Engineer: How does a nanobody grip a surface that mixes greasy side chains with charged and polar ones? The target is the UPF0102 protein DCY97_11810 from Bacteroidota.

Target sequence: MSEHNETGKIGEEVAREFLIKKGYRILDVNWRYNFKEIDIVAQQNNTMVFVEVKTRATLAFELPQEAVTLKKMRHLVYAADAYLTQKHLDLNSRFDIVTVLAAEPFRVLEHLEDAFRPNELL

Starting nanobody: DVQLVESGGGLVQPGGSLRLSCAASGRTYIVNRMGWFRQAPGKEREFIGAIIWFPGTTYYAVSEKGRFTISRDNSKNTLYLQMNSLRPEDTAVYYCAASSRLGRSTRESSFDYWGQGTLVTVSS

Computed backbone of the complex, before any changes:
């Protein structure tokens, strides 16, 4: 069953709407380049915000596949570098994690701003 | 909060080589990009090249013709500039710069932290 794919898509839509309500400008969603993906690319004032959307199936616990791993964080930085290069952008950059409860009613549980920095991943 | 200290400058003959170092200290975990600029007497400061600290990608001024190579040693928080085939017109004060920005800007305003500079003189 592709319930995870549908849940992930709904979670990303919920995260996007949440960010719009917070005043972010959405620049791209599901941006892909050479096996790299960014769930949401947003801008807050003069800061580029690269967002990884994490979904939780329940409030009770987090499944291992729901976690944002070190590997995923590194891949997000690679993708952000590619994005900024292709768009010829020179702005401060921030990496956020938005956690969505993937059970009715779908809602944002947490928006962790500046969740990690690239050089912490070395 | 981030301090940069250049070293390795000095007098060198034309055709010679020199390696500059820039040691970073303080809140180095906020540094995402480091680079080199230089300023010749009576000229504006010009970009040489930079490195994106993670993943280690380098980029150079369009005018750079491959005589200079940027590298880093993460364990020492140190940036390097290897300069080969030096010419009298390479005489300048060389500056290390750092930024919390990603992206590949060549502008001075894109770098927030600066070293004091180290003088390189290329003369017969």
């Amino acid at each position: 069953m592709s319930e995870h794919n549908e849940t992930g898509k709904i979670g990303e839509e919920v995260a996007r709407e949440f960010l719009i309500k917070k005043g972010y400008r959405i620049l791209d969603v599901n941006w892909r380049y050479n096996f790299k993906e960014i769930d949401i690319v947003a801008q807050q004032n003069n800061t580029m915000v690269f967002v990884e959307v994490k979904t939780r199936a329940t409030l009770a616990f987090e499944l291992p596949q729901e976690a944002v791993t070190l590997k995923k964080m590194r891949h997000l930085v690679y993708a952000a570098d590619a994005y900024l290069t292709q768009k010829h952008l020179d702005l401060n950059s921030r990496f956020d994690i938005v956690t969505v409860l993937a059970a009715e009613p779908f809602r944002v549980l947490e928006h962790l701003e500046d969740a990690f920095r690239p050089n912490e991943l070395l | 909060d981030v301090q940069l200290v250049e070293s390795g400058g000095g007098l060198v003959q034309p055709g010679g080589s020199l390696r500059l170092s820039c040691a970073a200290s303080g809140r180095t975990y906020i540094v995402n990009r480091m680079g080199w600029f230089r300023q010749a007497p009576g000229k504006e400061r010009e970009f040489i090249g930079a490195i994106i600290w993670f993943p280690g990608t380098t980029y150079y001024a369009v005018s750079e013709k491959g005589r200079f190579t940027i590298s880093r040693d993460n364990s020492k928080n140190t940036l390097y500039l290897q300069m080969n085939s030096l010419r009298p017109e390479d005489t300048a004060v060389y500056y290390c710069a750092a930024s919390s920005r990603l992206g590949r800007s060549t502008r001075e305003s894109s770098f927030d932290y600066w070293g004091q500079g180290t003088l390189v003189t290329v003369s017969s």

Analyst: Its three binding loops, CDR1 to CDR3, have to match those chemistries across helices, loops and a strand. All structures and outcomes here are computed predictions, untested by experiment. Numbering runs sequentially along each chain, without an antibody scheme.

Engineer: The first trial is F54→W in the binder's CDR2. What happens?

Analyst: F54 rests against the target's R74, V77, Y78, P118 and L122. With tryptophan, predicted binding is far weaker. No reliable pose emerges, but the double ring may be too large for this patch.

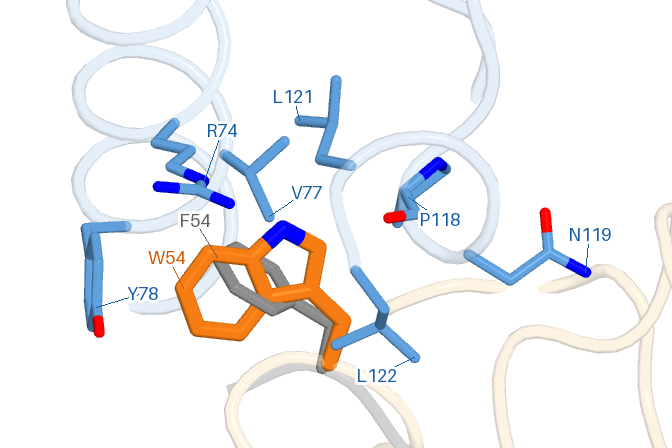
F54→W near target V77, Y78 and P118, with the old side chain gray, the new one orange and target residues blue. These views use one predicted model apiece and draw its polar contacts as dashes; some don't hold up in repeat predictions, and the text doesn't count them.

Engineer: What about T28→L with R33→D, in CDR1?

Analyst: T28's backbone hydrogen-bonds to target N119, and R33 forms a salt bridge with target D90. The variant is much less likely to bind, by the model, and has no dependable placement. Aspartate may repel D90, though the two swaps aren't separated.

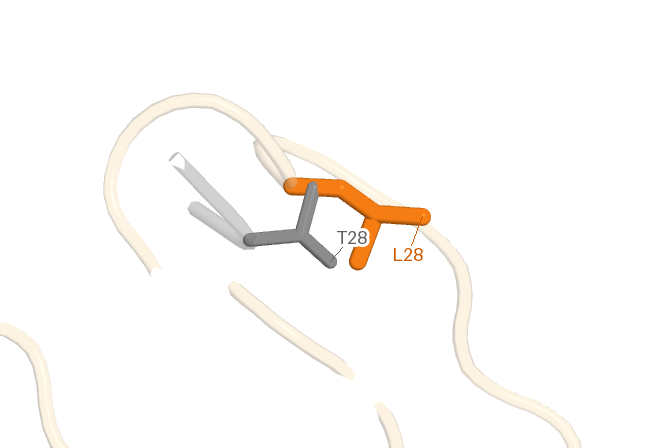
T28→L, with no target residue close enough to draw.

Engineer: And S100→T in CDR3?

Analyst: S100 only grazes target N92. Predicted affinity is higher, so this becomes the running best. T100 hydrogen-bonds to N92, although some contacts elsewhere fade. Its added methyl may help orient the hydroxyl.

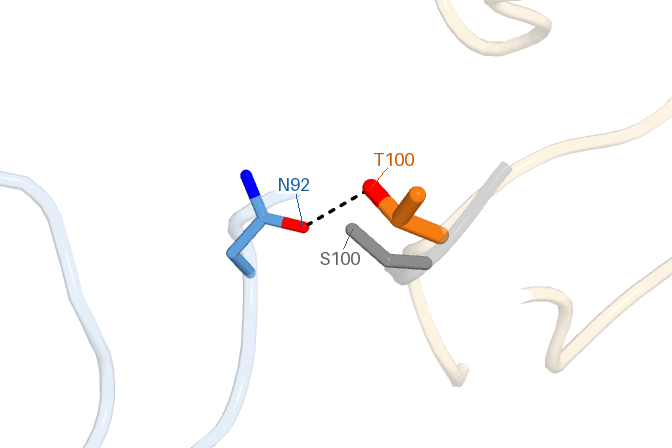
S100→T beside target N92.

Engineer: How does G103→L fare in the same loop?

Analyst: G103 lightly brushes target D81, L84 and T85. The variant is predicted to bind far more weakly, with no trustworthy pose. Leucine may crowd the helix, or the loop may need glycine's flexibility.

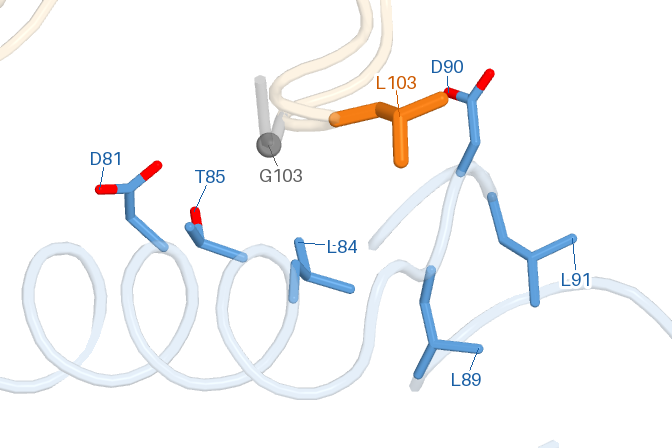
G103→L laid onto the earlier pose, near target D81, L84 and T85.

Engineer: Next door, what does L102→S do?

Analyst: In the running best, L102 leans on target F95. Predicted binding is stronger, and the swap is kept. The pose shifts: S102 pairs backbone to backbone with target S93 and touches P118, while binder R33 trades its D90 salt bridge for a hydrogen bond to target N92. A smaller side chain plausibly lets the loop reach the strand.

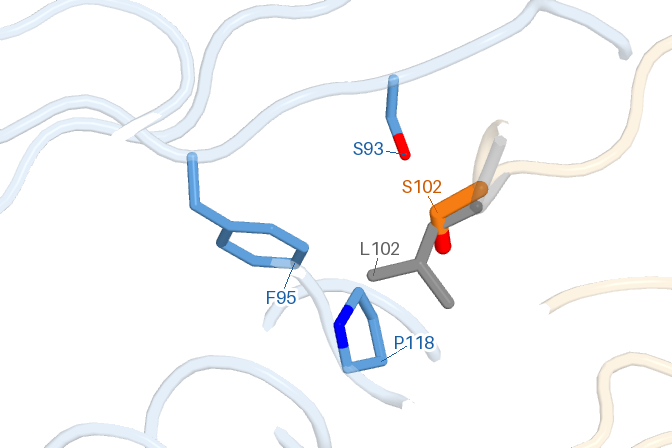
L102→S near target S93, F95 and P118, with the old binder laid onto the new pose.

Engineer: And R104→Q, also in CDR3?

Analyst: R104 lies against target L84, hydrogen-bonds to T85 and pairs with L91's backbone. Predicted affinity is much lower, and the model finds no convincing pose. Glutamine may lack the reach or the charge for a surface near target D81.

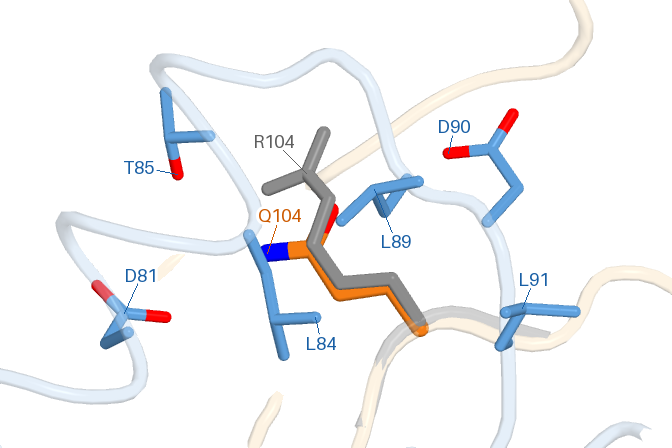
R104→Q laid onto the earlier pose, near target D81, L84, T85 and L91.

Engineer: What about V31→I in CDR1 with S110→N in CDR3?

Analyst: V31 skims target N119, and S110 hydrogen-bonds to target N92. This variant is predicted to bind more tightly, so both swaps carry forward. I31 remains marginal, while N110 keeps the bond and adds packing against N92. The amide may fit better, but neither swap is isolated.

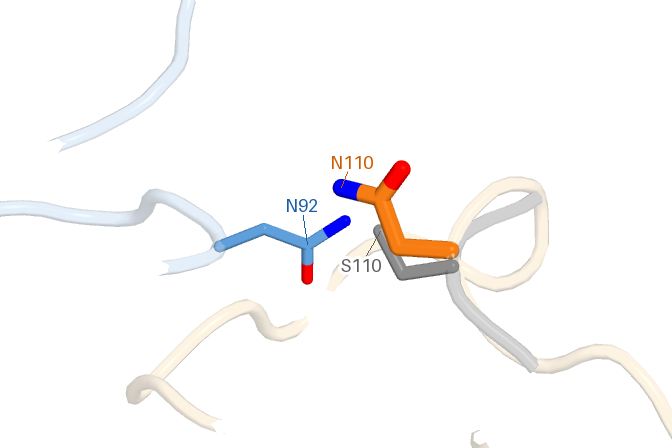
S110→N beside target N92.

Engineer: Then F54→I with T100→L?

Analyst: F54 now covers target R74, V77, Y78, P118, L121 and L122, and T100's backbone bonds to target R117. Predicted binding is weaker. I54 reaches only P118 and L122, and L100 scarcely meets R117. Either loss could be responsible.

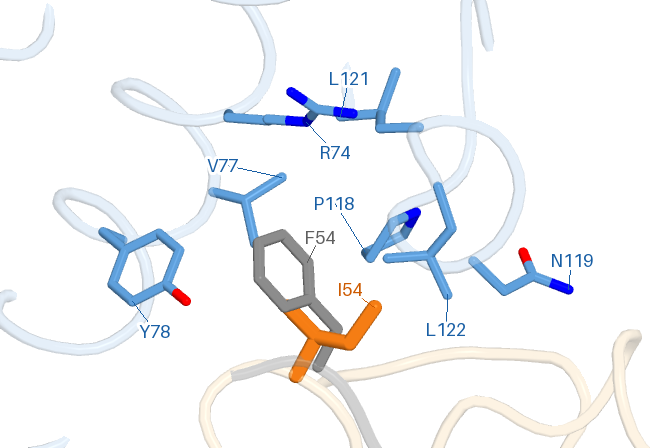
F54→I near target V77, P118 and L122.

Engineer: How about R33→T with S102→L?

Analyst: R33 bonds to target N92, while S102 bonds to target S93 and touches P118. By the model, this pair is far less likely to bind, and its placement is uncertain. Threonine may fall short of N92, or restoring leucine may disrupt the strand pairing.

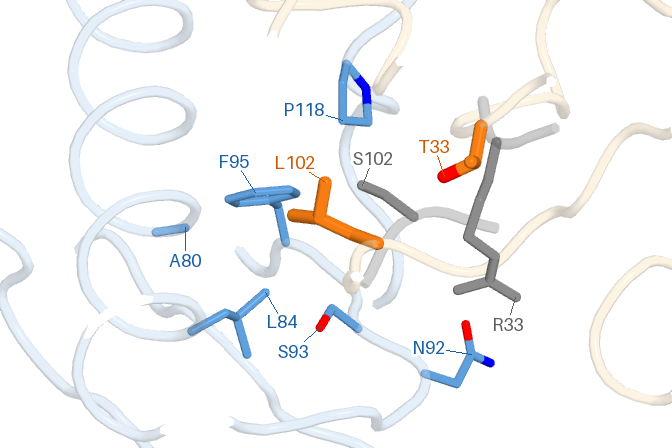
S102→L and R33→T near target N92, S93, F95 and P118.

Engineer: What does P55→L do in CDR2?

Analyst: P55 sits against target Y78 and D81. Predicted affinity is about the same, so the running best stands. Leucine touches the same residues. Binder R104 gains a salt bridge to D81 as binder T57 loses contact with it, so the changes may cancel.

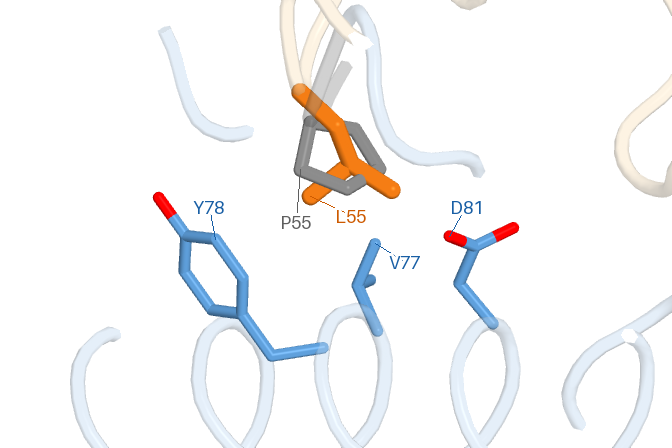
P55→L beside target V77, Y78 and D81.

Engineer: And R101→Y with T106→V, both in CDR3?

Analyst: R101 touches target N92 and the like-charged R117, and forms a salt bridge with D114. T106 bonds to target D90 through backbone and side chain. Predicted binding is much weaker. Y101 retains only N92, and V106 hardly reaches D90. Valine has threonine's shape without its hydroxyl, which may matter, as may the lost bridge.

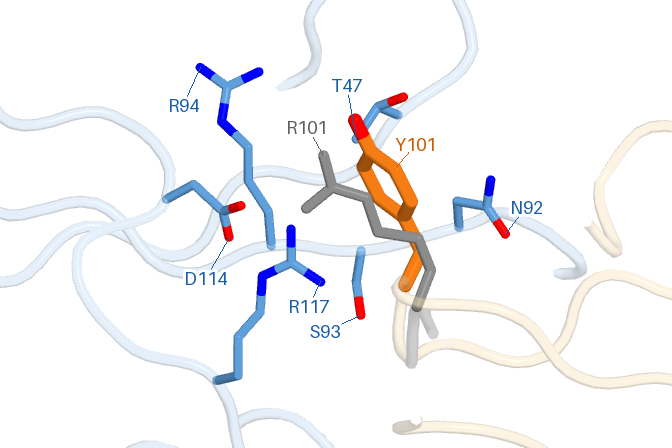
R101→Y near target N92, D114 and R117.

Engineer: What about N110→T alone?

Analyst: N110 packs against target N92 and hydrogen-bonds to it. With threonine, predicted affinity is lower. The packing survives but the bond goes, as does binder S105's bond to target D90. The branched side chain probably presents its polar group less well.

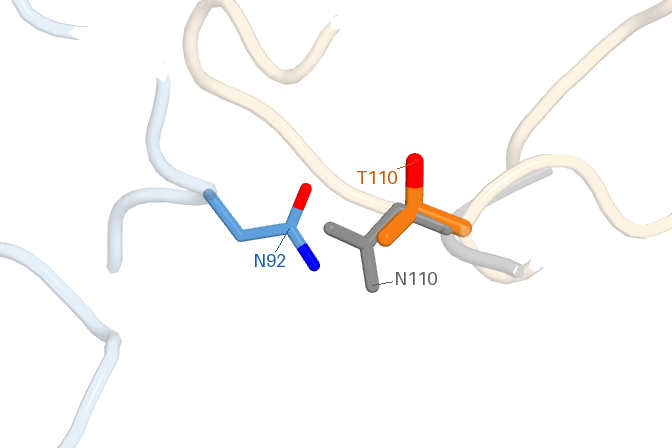
N110→T beside target N92.

Engineer: And T100→Q with T106→Y?

Analyst: T100's backbone bonds to target R117, and T106 holds target D90. The variant is predicted to bind much more weakly. Q100 bonds to R117 by its side chain instead, while Y106 keeps its backbone bond and packing but loses the side-chain bond. D90 may favor a short hydroxyl side chain, though either swap could be at fault.

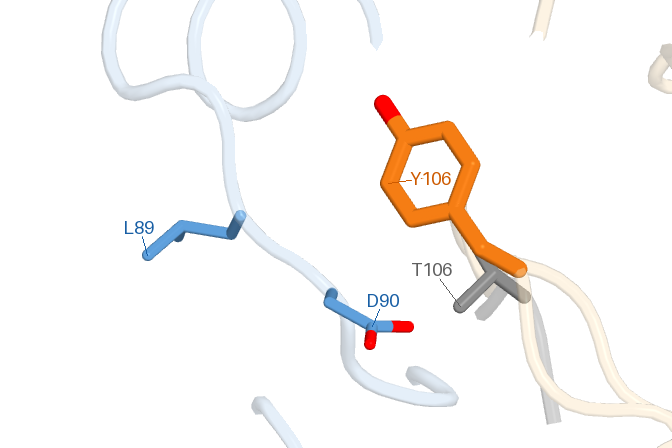
T106→Y near target L89 and D90.

Engineer: What happens when I31→N accompanies P55→L?

Analyst: I31 just brushes target N119, and P55 rests on target Y78 and D81. Predicted binding is stronger, giving a new running best. N31 makes a backbone hydrogen bond to N119, L55 also reaches target V77, and binder R104 gains the D81 salt bridge. Since P55→L alone is neutral, N31 likely contributes, by itself or together with leucine.

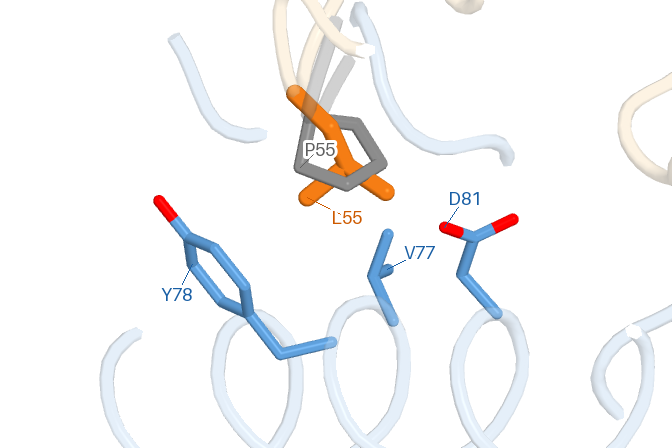
P55→L near target V77, Y78 and D81.

Engineer: How about R33→K with F54→V?

Analyst: R33 bonds to target N92, and F54 spans target R74, V77, P118, L121 and L122. Predicted affinity is far lower. K33 only grazes N92, and V54 keeps just P118 and L122. Both replacements may be too short.

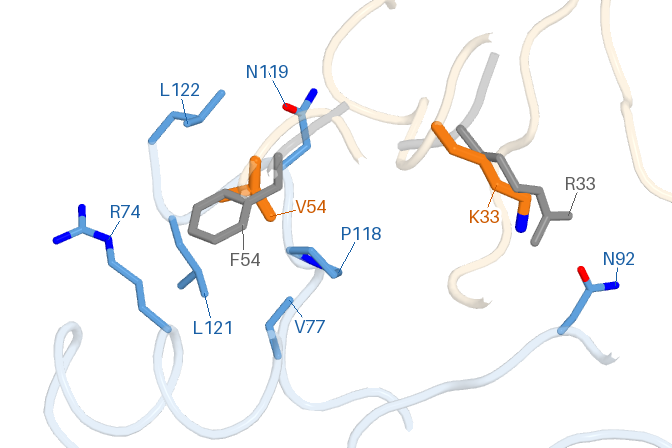
F54→V and R33→K near target V77, N92, P118 and L122.

Engineer: And F54→H with N110→Y?

Analyst: F54 fills that same patch, and N110 holds target N92. The model makes this variant much less likely to bind, with no credible pose. Histidine may be too polar, or tyrosine too bulky.

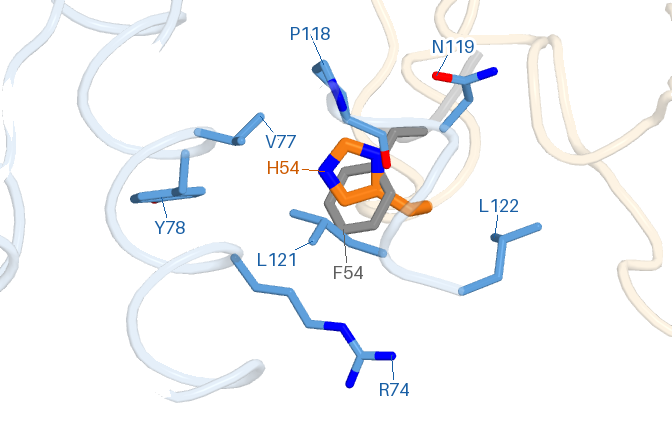
F54→H near target R74, V77, P118 and L122.

Engineer: What does F54→V do by itself?

Analyst: The ring again starts against target R74, V77, P118, L121 and L122. Predicted binding is weaker. Valine retains only P118 and L122, probably leaving the patch underfilled. The loss is milder than with R33→K included, which suggests lysine carries its own cost.

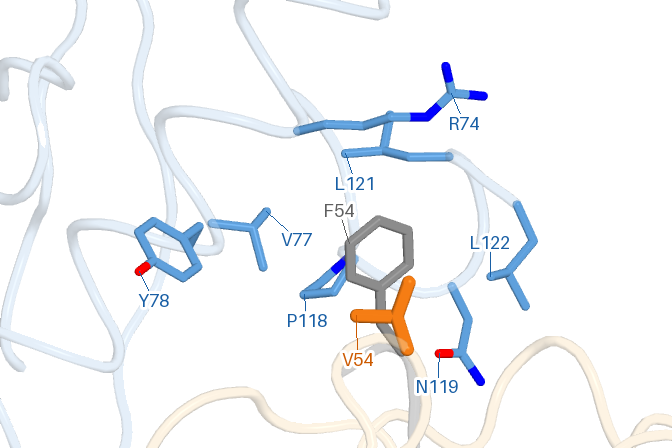
F54→V near target V77, P118, L121 and L122.

Engineer: And Y29→F in CDR1 with R101→A?

Analyst: Y29's backbone bonds to target N119, while R101 touches target N92 and bridges to D114 close to R117. Predicted affinity is essentially unchanged, and neither swap is kept. F29 preserves the backbone bond, and A101 still touches N92. Losing attraction to D114 may be offset by losing repulsion from R117.

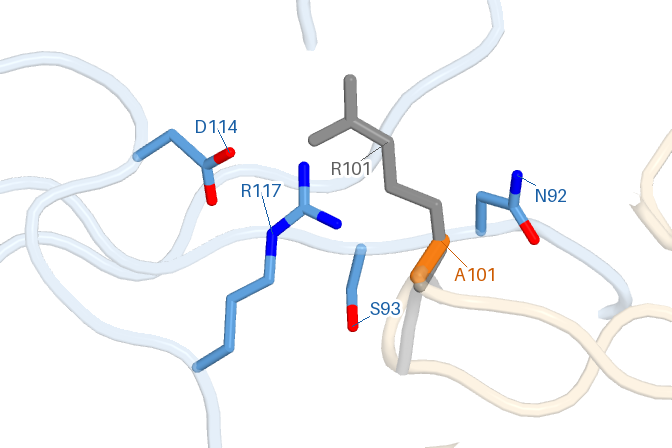
R101→A near target N92, D114 and R117.

Engineer: Which design comes out best overall?

Analyst: The one carrying V31→N, P55→L, S100→T, L102→S and S110→N. It is predicted to bind far more tightly than the start, with a confidently modelled interface.

Its sequence: DVQLVESGGGLVQPGGSLRLSCAASGRTYINNRMGWFRQAPGKEREFIGAIIWFLGTTYYAVSEKGRFTISRDNSKNTLYLQMNSLRPEDTAVYYCAASTRSGRSTRESNFDYWGQGTLVTVSS

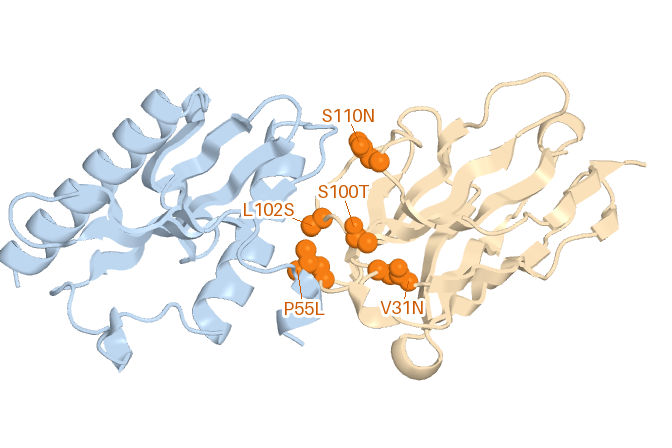
The whole final complex, with the target pale blue, the binder pale orange and side chains that differ from the start as orange spheres.

Engineer: So what does this target want from a binder?

Analyst: The predictions favor phenylalanine at binder position 54, on the hydrophobic patch around target V77, P118 and L122, where both valine and tryptophan do worse. They favor small residues at 102 and 103, serine and glycine, whose backbones can bond to target S93. Arginine suits 104, facing target D81 and T85, and asparagine suits 110, facing target N92.

Paired swaps give less direct support to binder R33 against N92, T106 against D90 and N31 against N119. Positions 29, 55 and 101 appear to tolerate some change. The predictions argue against adding bulk beside the strand, resizing the ring at 54, or giving up the hydrogen bonds that 33, 106 and 110 make to the target's D90 and N92 loop.